Nanobody mutations at an acidic, partly hydrophobic face of ferredoxin

The nanobody (VHH) covers a surface of ferredoxin, an iron-sulfur electron carrier, that is built mostly from loops. A nonpolar patch lies beside acidic side chains, with a strand and part of a helix at one edge. All structures and binding effects described here come from computer prediction, not from experiments.

Target sequence: MAFIVTDNCIKCKYTDCVEVCPVDCFYEGPNFLVIDPDECIDCALCEPECPAEAIFSEDELPADQVQFVELNAELAGKWPNITEKKDPLPDAEEWDGKPDKLQYLEK

Starting nanobody: EVQLVESGGGLVQAGGSLRLFCAASGFTLRLYPVAWLRQAPGKRREWVALIDKDDILYYADSVKDRFTISRDNAKNTVSLQMNSLKPEDTAIYFCARYGKGHNTLWGQGTQVTVSS

Modelled complex:
């Protein structure tokens, strides 16, 4: 099993989760983060660190977030590795909690 | 050329112990997170233990207090001491060295069989 970054991370990209990953399996796009499911060790350290509450175990994904399973795997193969925390996106607090942000994902 | 080679697997009775070794060649293990994972027949590969680049130790709940991961920099190895073995510990055990940017290196695996 792996942990999955889901909708609320889009446009927020807080990156607090990146600091606690012992295997550096996060990859970053312009306004979103993903976890490589083949590299994730299922340690759960990142889940409580996300201010947007956007990270879930694959077994505990909300039903409306299941499309992020394949999206994380796909984008992890395309995006550069992020290993250190960065500042959130400028409008993170404005976007935090807004629904249905997949339409705003920048690839 | 870089590679990892696991050794130390075998057949053991329930309640017994084994020690697995993961030896690196072509690079220095000290600088990398190293994990043990296992795959039982018909199951997904699952994580067992990790020693990170700062020597912080992590264990899956199913093996906590029975297994111990350690690093030997002089021998360029990571080992897994497995105590109080159970039949459900039967699997192929793999070591993996994690690197940045999809540079995970896998060994070929070593079989552990725990008889009841």

Residues are numbered sequentially along each chain, without an antibody numbering scheme. Each mutant is made from and compared with the template, meaning the best design up to that point.

Mutant 1. Leu50Val shortens a CDR2 side chain that rests against the target's Pro22, Val23 and Ile41. The mutation is predicted to be beneficial and enters the template. Valine keeps Pro22 and Val23 but gives up Ile41. The binder's Pro33 now meets Val23 and its Lys53 forms a salt bridge with Asp24, while CDR3 loses its contact with the target's Thr83 and backbone hydrogen bonds to Asn81 and Tyr27. The smaller side chain may let CDR1 and CDR2 settle closer.

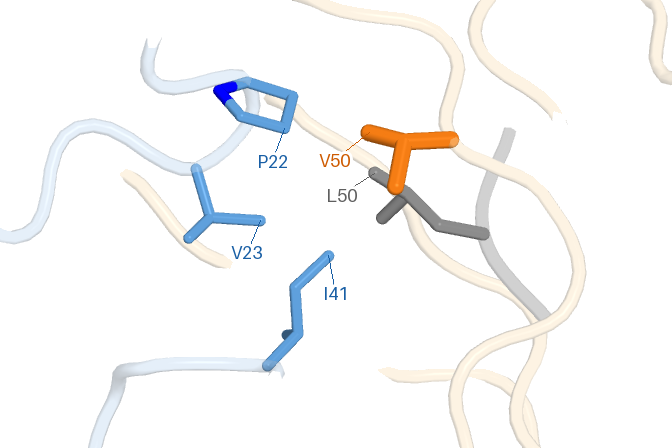
Leu50Val, with the old side chain in gray, the new one in orange, and target residues Pro22, Val23 and Ile41 in blue. The close-ups each come from a single predicted structure, whose polar contacts are dashed; the text counts only contacts that most of the models share.

Mutant 2. Tyr58Met replaces a CDR2 ring that lies against the target's Pro22 and Leu45. The calculation strongly disfavors it and yields no reliable complex. Aromatic rings stack well on proline, and flexible methionine probably cannot supply the same flat surface.

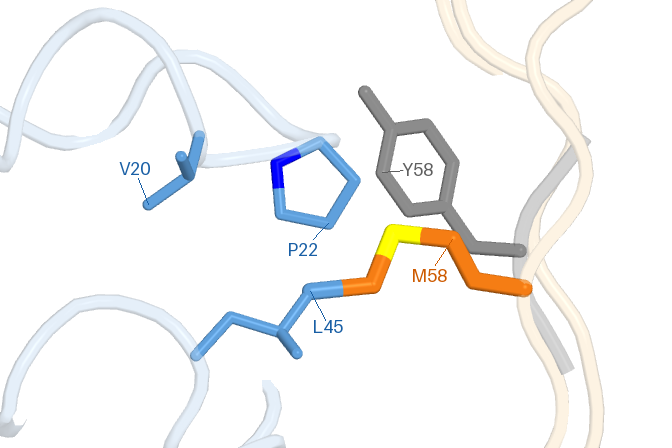
Tyr58Met beside target residues Val20, Pro22 and Leu45.

Mutant 3. Tyr98Asp changes a CDR3 residue that spans the target's Val23, Glu39 and Ile41. It is expected to hurt badly, and the binder's placement becomes uncertain. Aspartate removes nonpolar surface and would put a negative charge near Glu39, either of which could be costly.

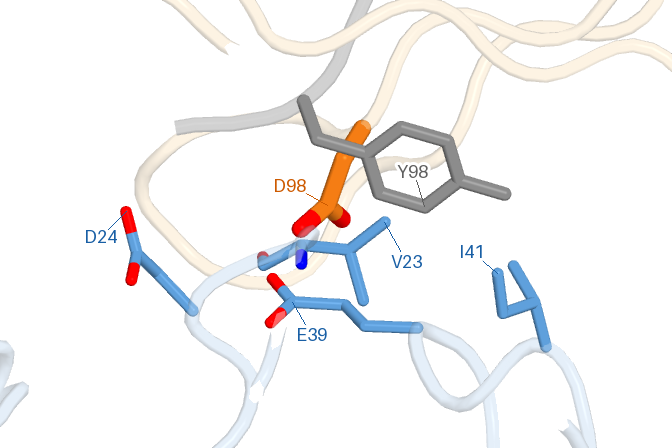
Tyr98Asp with the target's Val23, Asp24, Glu39 and Ile41.

Mutant 4. Tyr98Leu puts an aliphatic side chain in place of the same ring over Val23, Glu39 and Ile41. The modelled interaction gets much weaker, with no dependable binding geometry. Hydrophobicity alone seems insufficient here, so the ring's shape or reach probably matters.

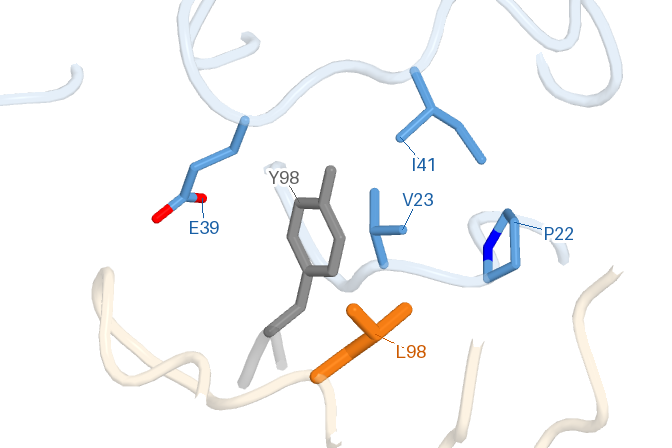
Tyr98Leu near target residues Pro22, Val23, Glu39 and Ile41.

Mutant 5. Asp52Trp enlarges a CDR2 residue that only grazes the target's Pro22. This is predicted to be severely deleterious, and no convincing complex emerges. Although aspartate makes little contact, there may be too little room around it for an indole.

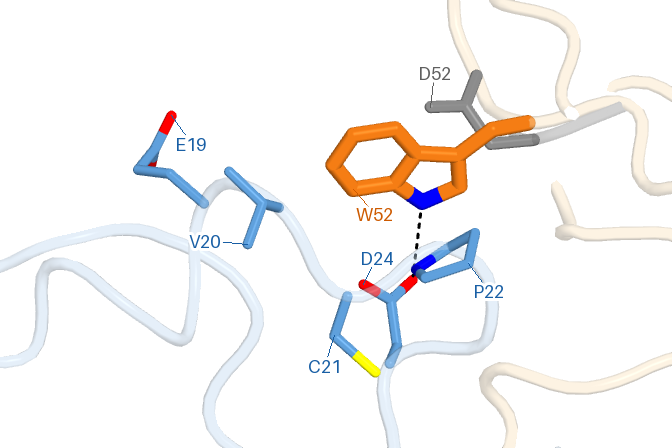
Asp52Trp and the target's Glu19, Val20, Cys21, Pro22 and Asp24.

Mutant 6. Tyr98Ile substitutes a β-branched side chain for the tyrosine covering Val23, Glu39 and Ile41. The calculation disfavors it. Isoleucine holds Val23 and Glu39 but misses Ile41. The binder's Val50 leaves Val23, and its His102 loses packing with Tyr27 and a hydrogen bond to the Ala76 backbone. New contacts with the target's Met1, Asn81 and Glu39 apparently do not compensate. The contacts do not explain why isoleucine fares better than leucine.

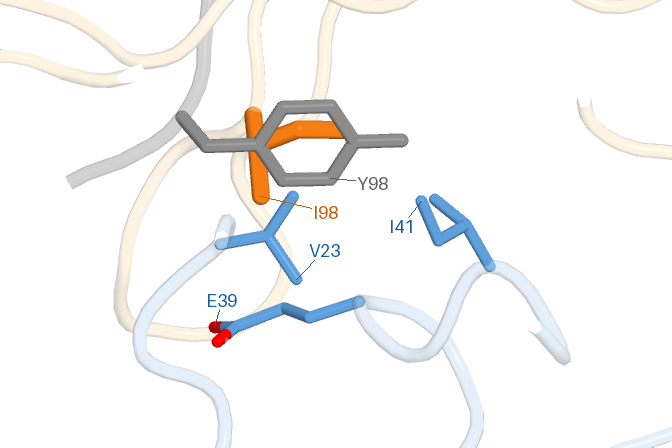
Tyr98Ile with target residues Val23, Glu39 and Ile41.

Mutant 7. Gly101Tyr adds a ring at a CDR3 position that lightly brushes the target's Tyr27 and Glu39. The mutation is expected to hurt. Tyrosine does find new contacts, with the target's Pro80 and Asn81, so the contacts do not account for the loss. The loop may need backbone angles that glycine adopts most easily.

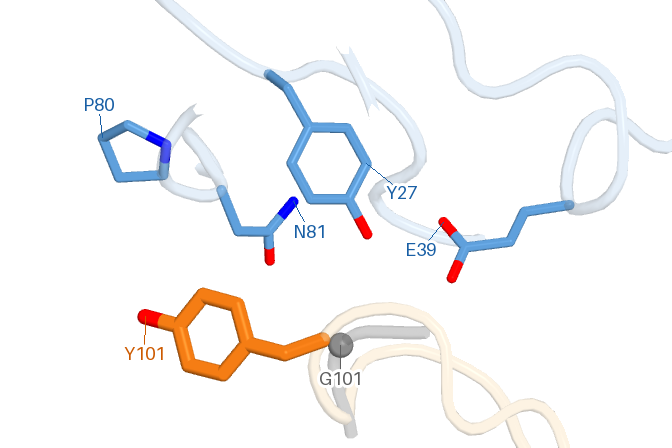
Gly101Tyr among the target's Tyr27, Glu39, Pro80 and Asn81.

Mutant 8. Tyr98Val places a short branched side chain where tyrosine meets Val23, Glu39 and Ile41. The modelled interaction weakens. Like isoleucine, valine misses Ile41, and the same Val50 and His102 contacts disappear. The binder's Arg44 gains a salt bridge to Asp59 and its Lys100 a hydrogen bond to Asn81. The repeated losses suggest that Tyr98 also helps seat its neighbors on the target.

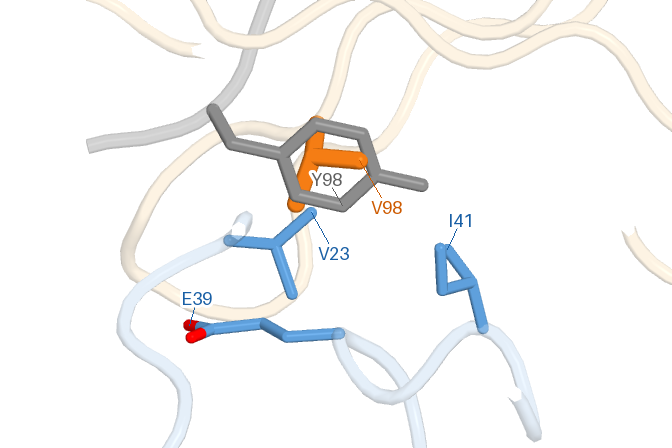
Tyr98Val next to target residues Val23, Glu39 and Ile41.

Mutant 9. Val50Phe introduces a ring where valine touches the target's Pro22 and Val23. It is heavily disfavored by the calculation, which cannot place the binder with confidence. Since valine also outperforms leucine, the space here is probably tight.

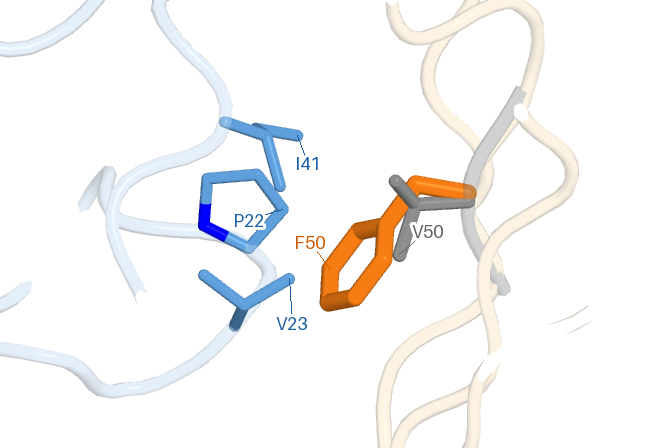
Val50Phe laid onto the template's pose, with the target's Pro22, Val23 and Ile41.

Mutant 10. Lys53Thr removes the CDR2 lysine that forms a salt bridge with the target's Asp24. The effect is predicted to be neutral, and the template keeps lysine. Threonine makes no lasting contact, but the binder's Arg44 reaches Met1, and the backbone hydrogen bonds from Gly101 to Asn81 and from His102 to Tyr27 return. Either these offset the loss or the salt bridge contributes little.

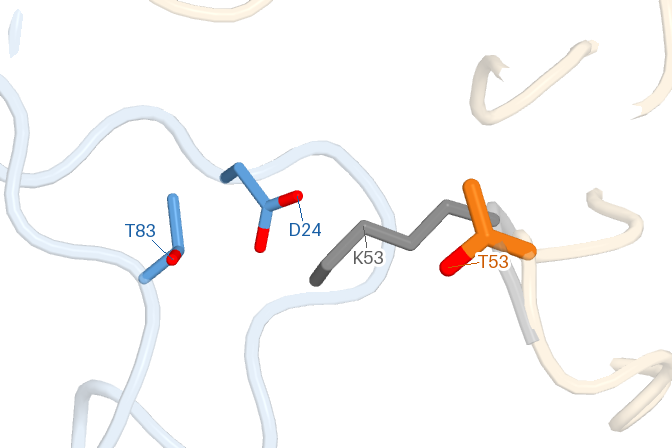
Lys53Thr with target residues Asp24 and Thr83.

Mutant 11. Asp52Asn swaps a carboxylate for an amide at the CDR2 position that skims the target's Pro22. It is expected to help, and this mutant becomes the template. Asparagine touches Pro22 just as lightly, so no new contact explains the gain. Removing a negative charge without adding bulk plausibly eases repulsion from the acidic target.

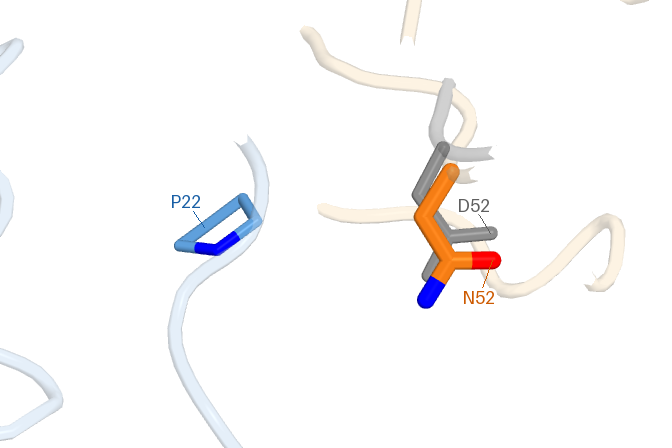
Asp52Asn beside the target's Pro22.

Mutant 12. Tyr58Arg puts a positive charge in place of the ring lying on the target's Pro22 and Leu45. The modelled interaction becomes far weaker. Arginine retains Leu45 but loses Pro22, and the binder's Lys53 parts from Asp24. Together with the methionine result, this points to a need for the ring that opposite charge does not satisfy.

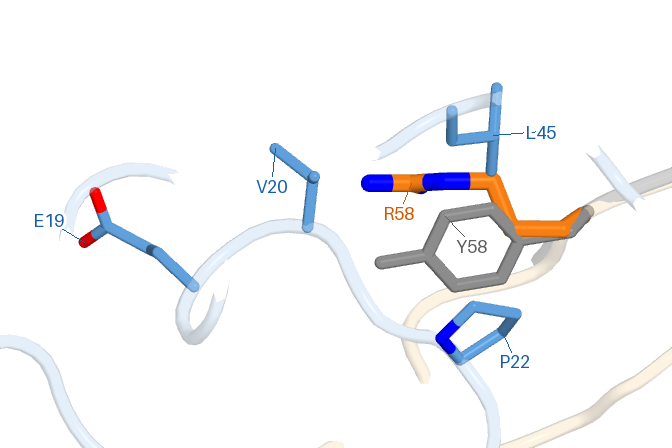
Tyr58Arg near target residues Glu19, Val20, Pro22 and Leu45.

Mutant 13. Tyr98Arg brings a long cationic side chain to the position contacting Val23, Glu39 and Ile41. It is predicted to be highly deleterious and gives no trustworthy arrangement of the two proteins. Arginine could in principle pair with Glu39, but it is probably a poor cover for the nonpolar residues alongside.

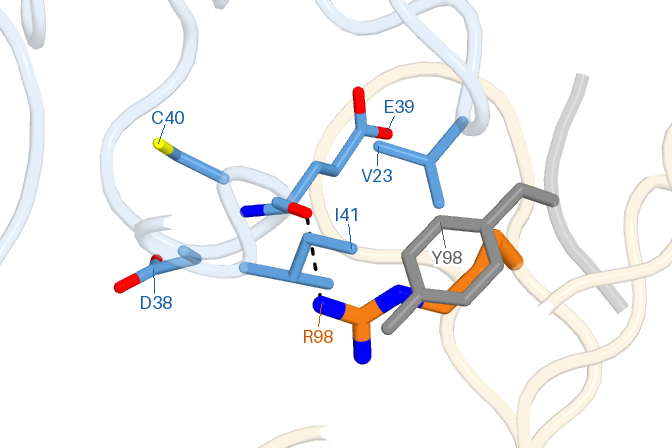
Tyr98Arg with the target's Val23, Asp38, Glu39, Cys40 and Ile41.

Mutant 14. Gly99Leu adds a side chain to a CDR3 residue in marginal contact with the target's Val23 and Asn81. The calculation goes against it. Leucine only grazes Glu39, while the binder's Lys100 gains contact with Asn81 and its His102 with Asp36 and Glu39. These gains leave the outcome unexplained, though the loop may be strained without glycine.

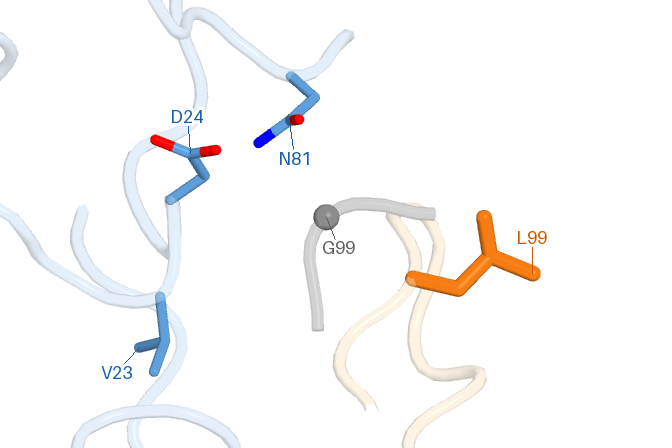
Gly99Leu and target residues Val23, Asp24 and Asn81.

Mutant 15. Gly101Trp replaces the glycine whose backbone, in the current template, hydrogen bonds to the target's Tyr27. The mutation is expected to hurt. Tryptophan finds no stable partner, and the neighboring His102 loses its hydrogen bond to the target's Asp36 and its contact with Gly77. As with tyrosine, a large ring here may disturb the loop's shape.

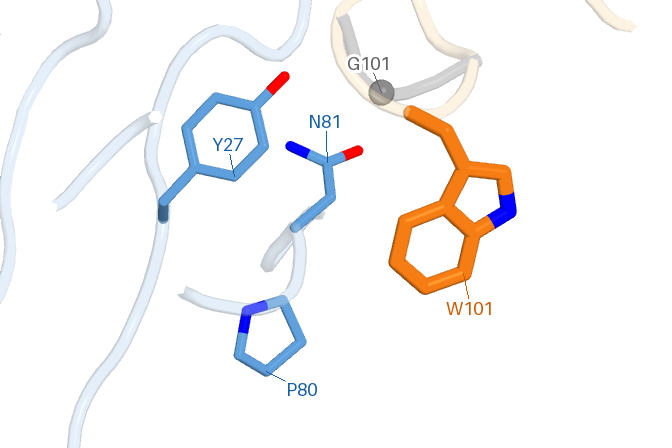
Gly101Trp with the target's Tyr27, Pro80 and Asn81.

Mutant 16. Pro33His changes a CDR1 residue that sits against the target's Val23. The modelled interaction gets stronger, and the mutation is kept. Histidine preserves the Val23 contact and both touches and hydrogen bonds to Asp24, which the binder's Lys53 releases. In the framework, Leu37 meets Ile41, and Arg44 contacts Met1 and pairs with Asp59, while His102 loses packing with the target's Ala76 and Gly77. Imidazole probably suits this spot because it can serve a nonpolar and an acidic neighbor at once.

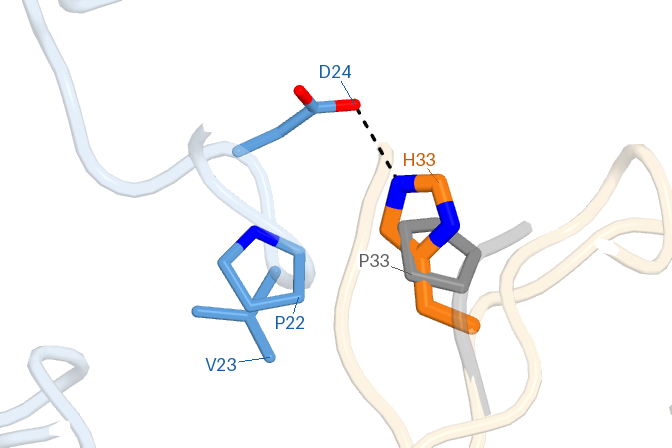
Pro33His beside target residues Pro22, Val23 and Asp24.

The best design overall combines Leu50Val, Asp52Asn and Pro33His. Its interface is modelled with confidence, and it is predicted to bind far better than the starting nanobody.

Final nanobody: EVQLVESGGGLVQAGGSLRLFCAASGFTLRLYHVAWLRQAPGKRREWVAVINKDDILYYADSVKDRFTISRDNAKNTVSLQMNSLKPEDTAIYFCARYGKGHNTLWGQGTQVTVSS

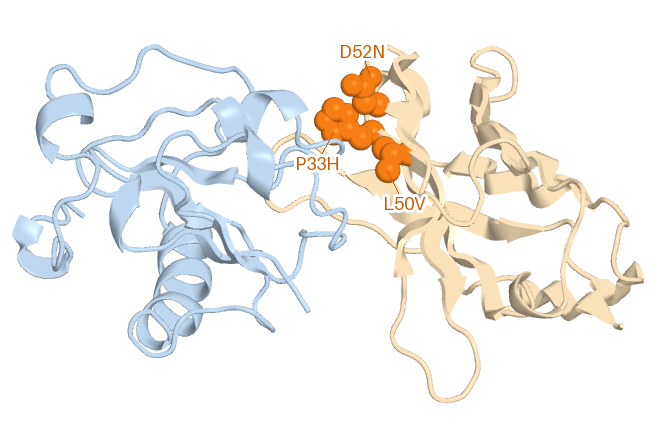
The final complex, with the target in pale blue, the binder in pale orange and the side chains that differ from the start as orange spheres.

The predictions favor a binder that covers the target's Pro22, Val23, Ile41 and Leu45 with closely fitting side chains. Tyrosine is preferred over every replacement tried at binder position 58, on Pro22 and Leu45, and at 98, across Val23, Glu39 and Ile41. A small valine suits position 50, and framework residues Leu37 and Trp47 add cover for Ile41.

Around this patch, the calculations favor hydrogen-bonding groups without negative charge: histidine at 33 for the target's Asp24, and asparagine at 52. The binder's His102 hydrogen bonds to Tyr27, Asp36, Glu39 and Ala76, although no mutant tests its importance. The salt bridge from Lys53 appears dispensable. The predictions argue against large rings at 50 and 52, bulky replacements for the glycines at 99 and 101, and trading either tyrosine for an aliphatic or charged residue, even a positive one on this acidic target.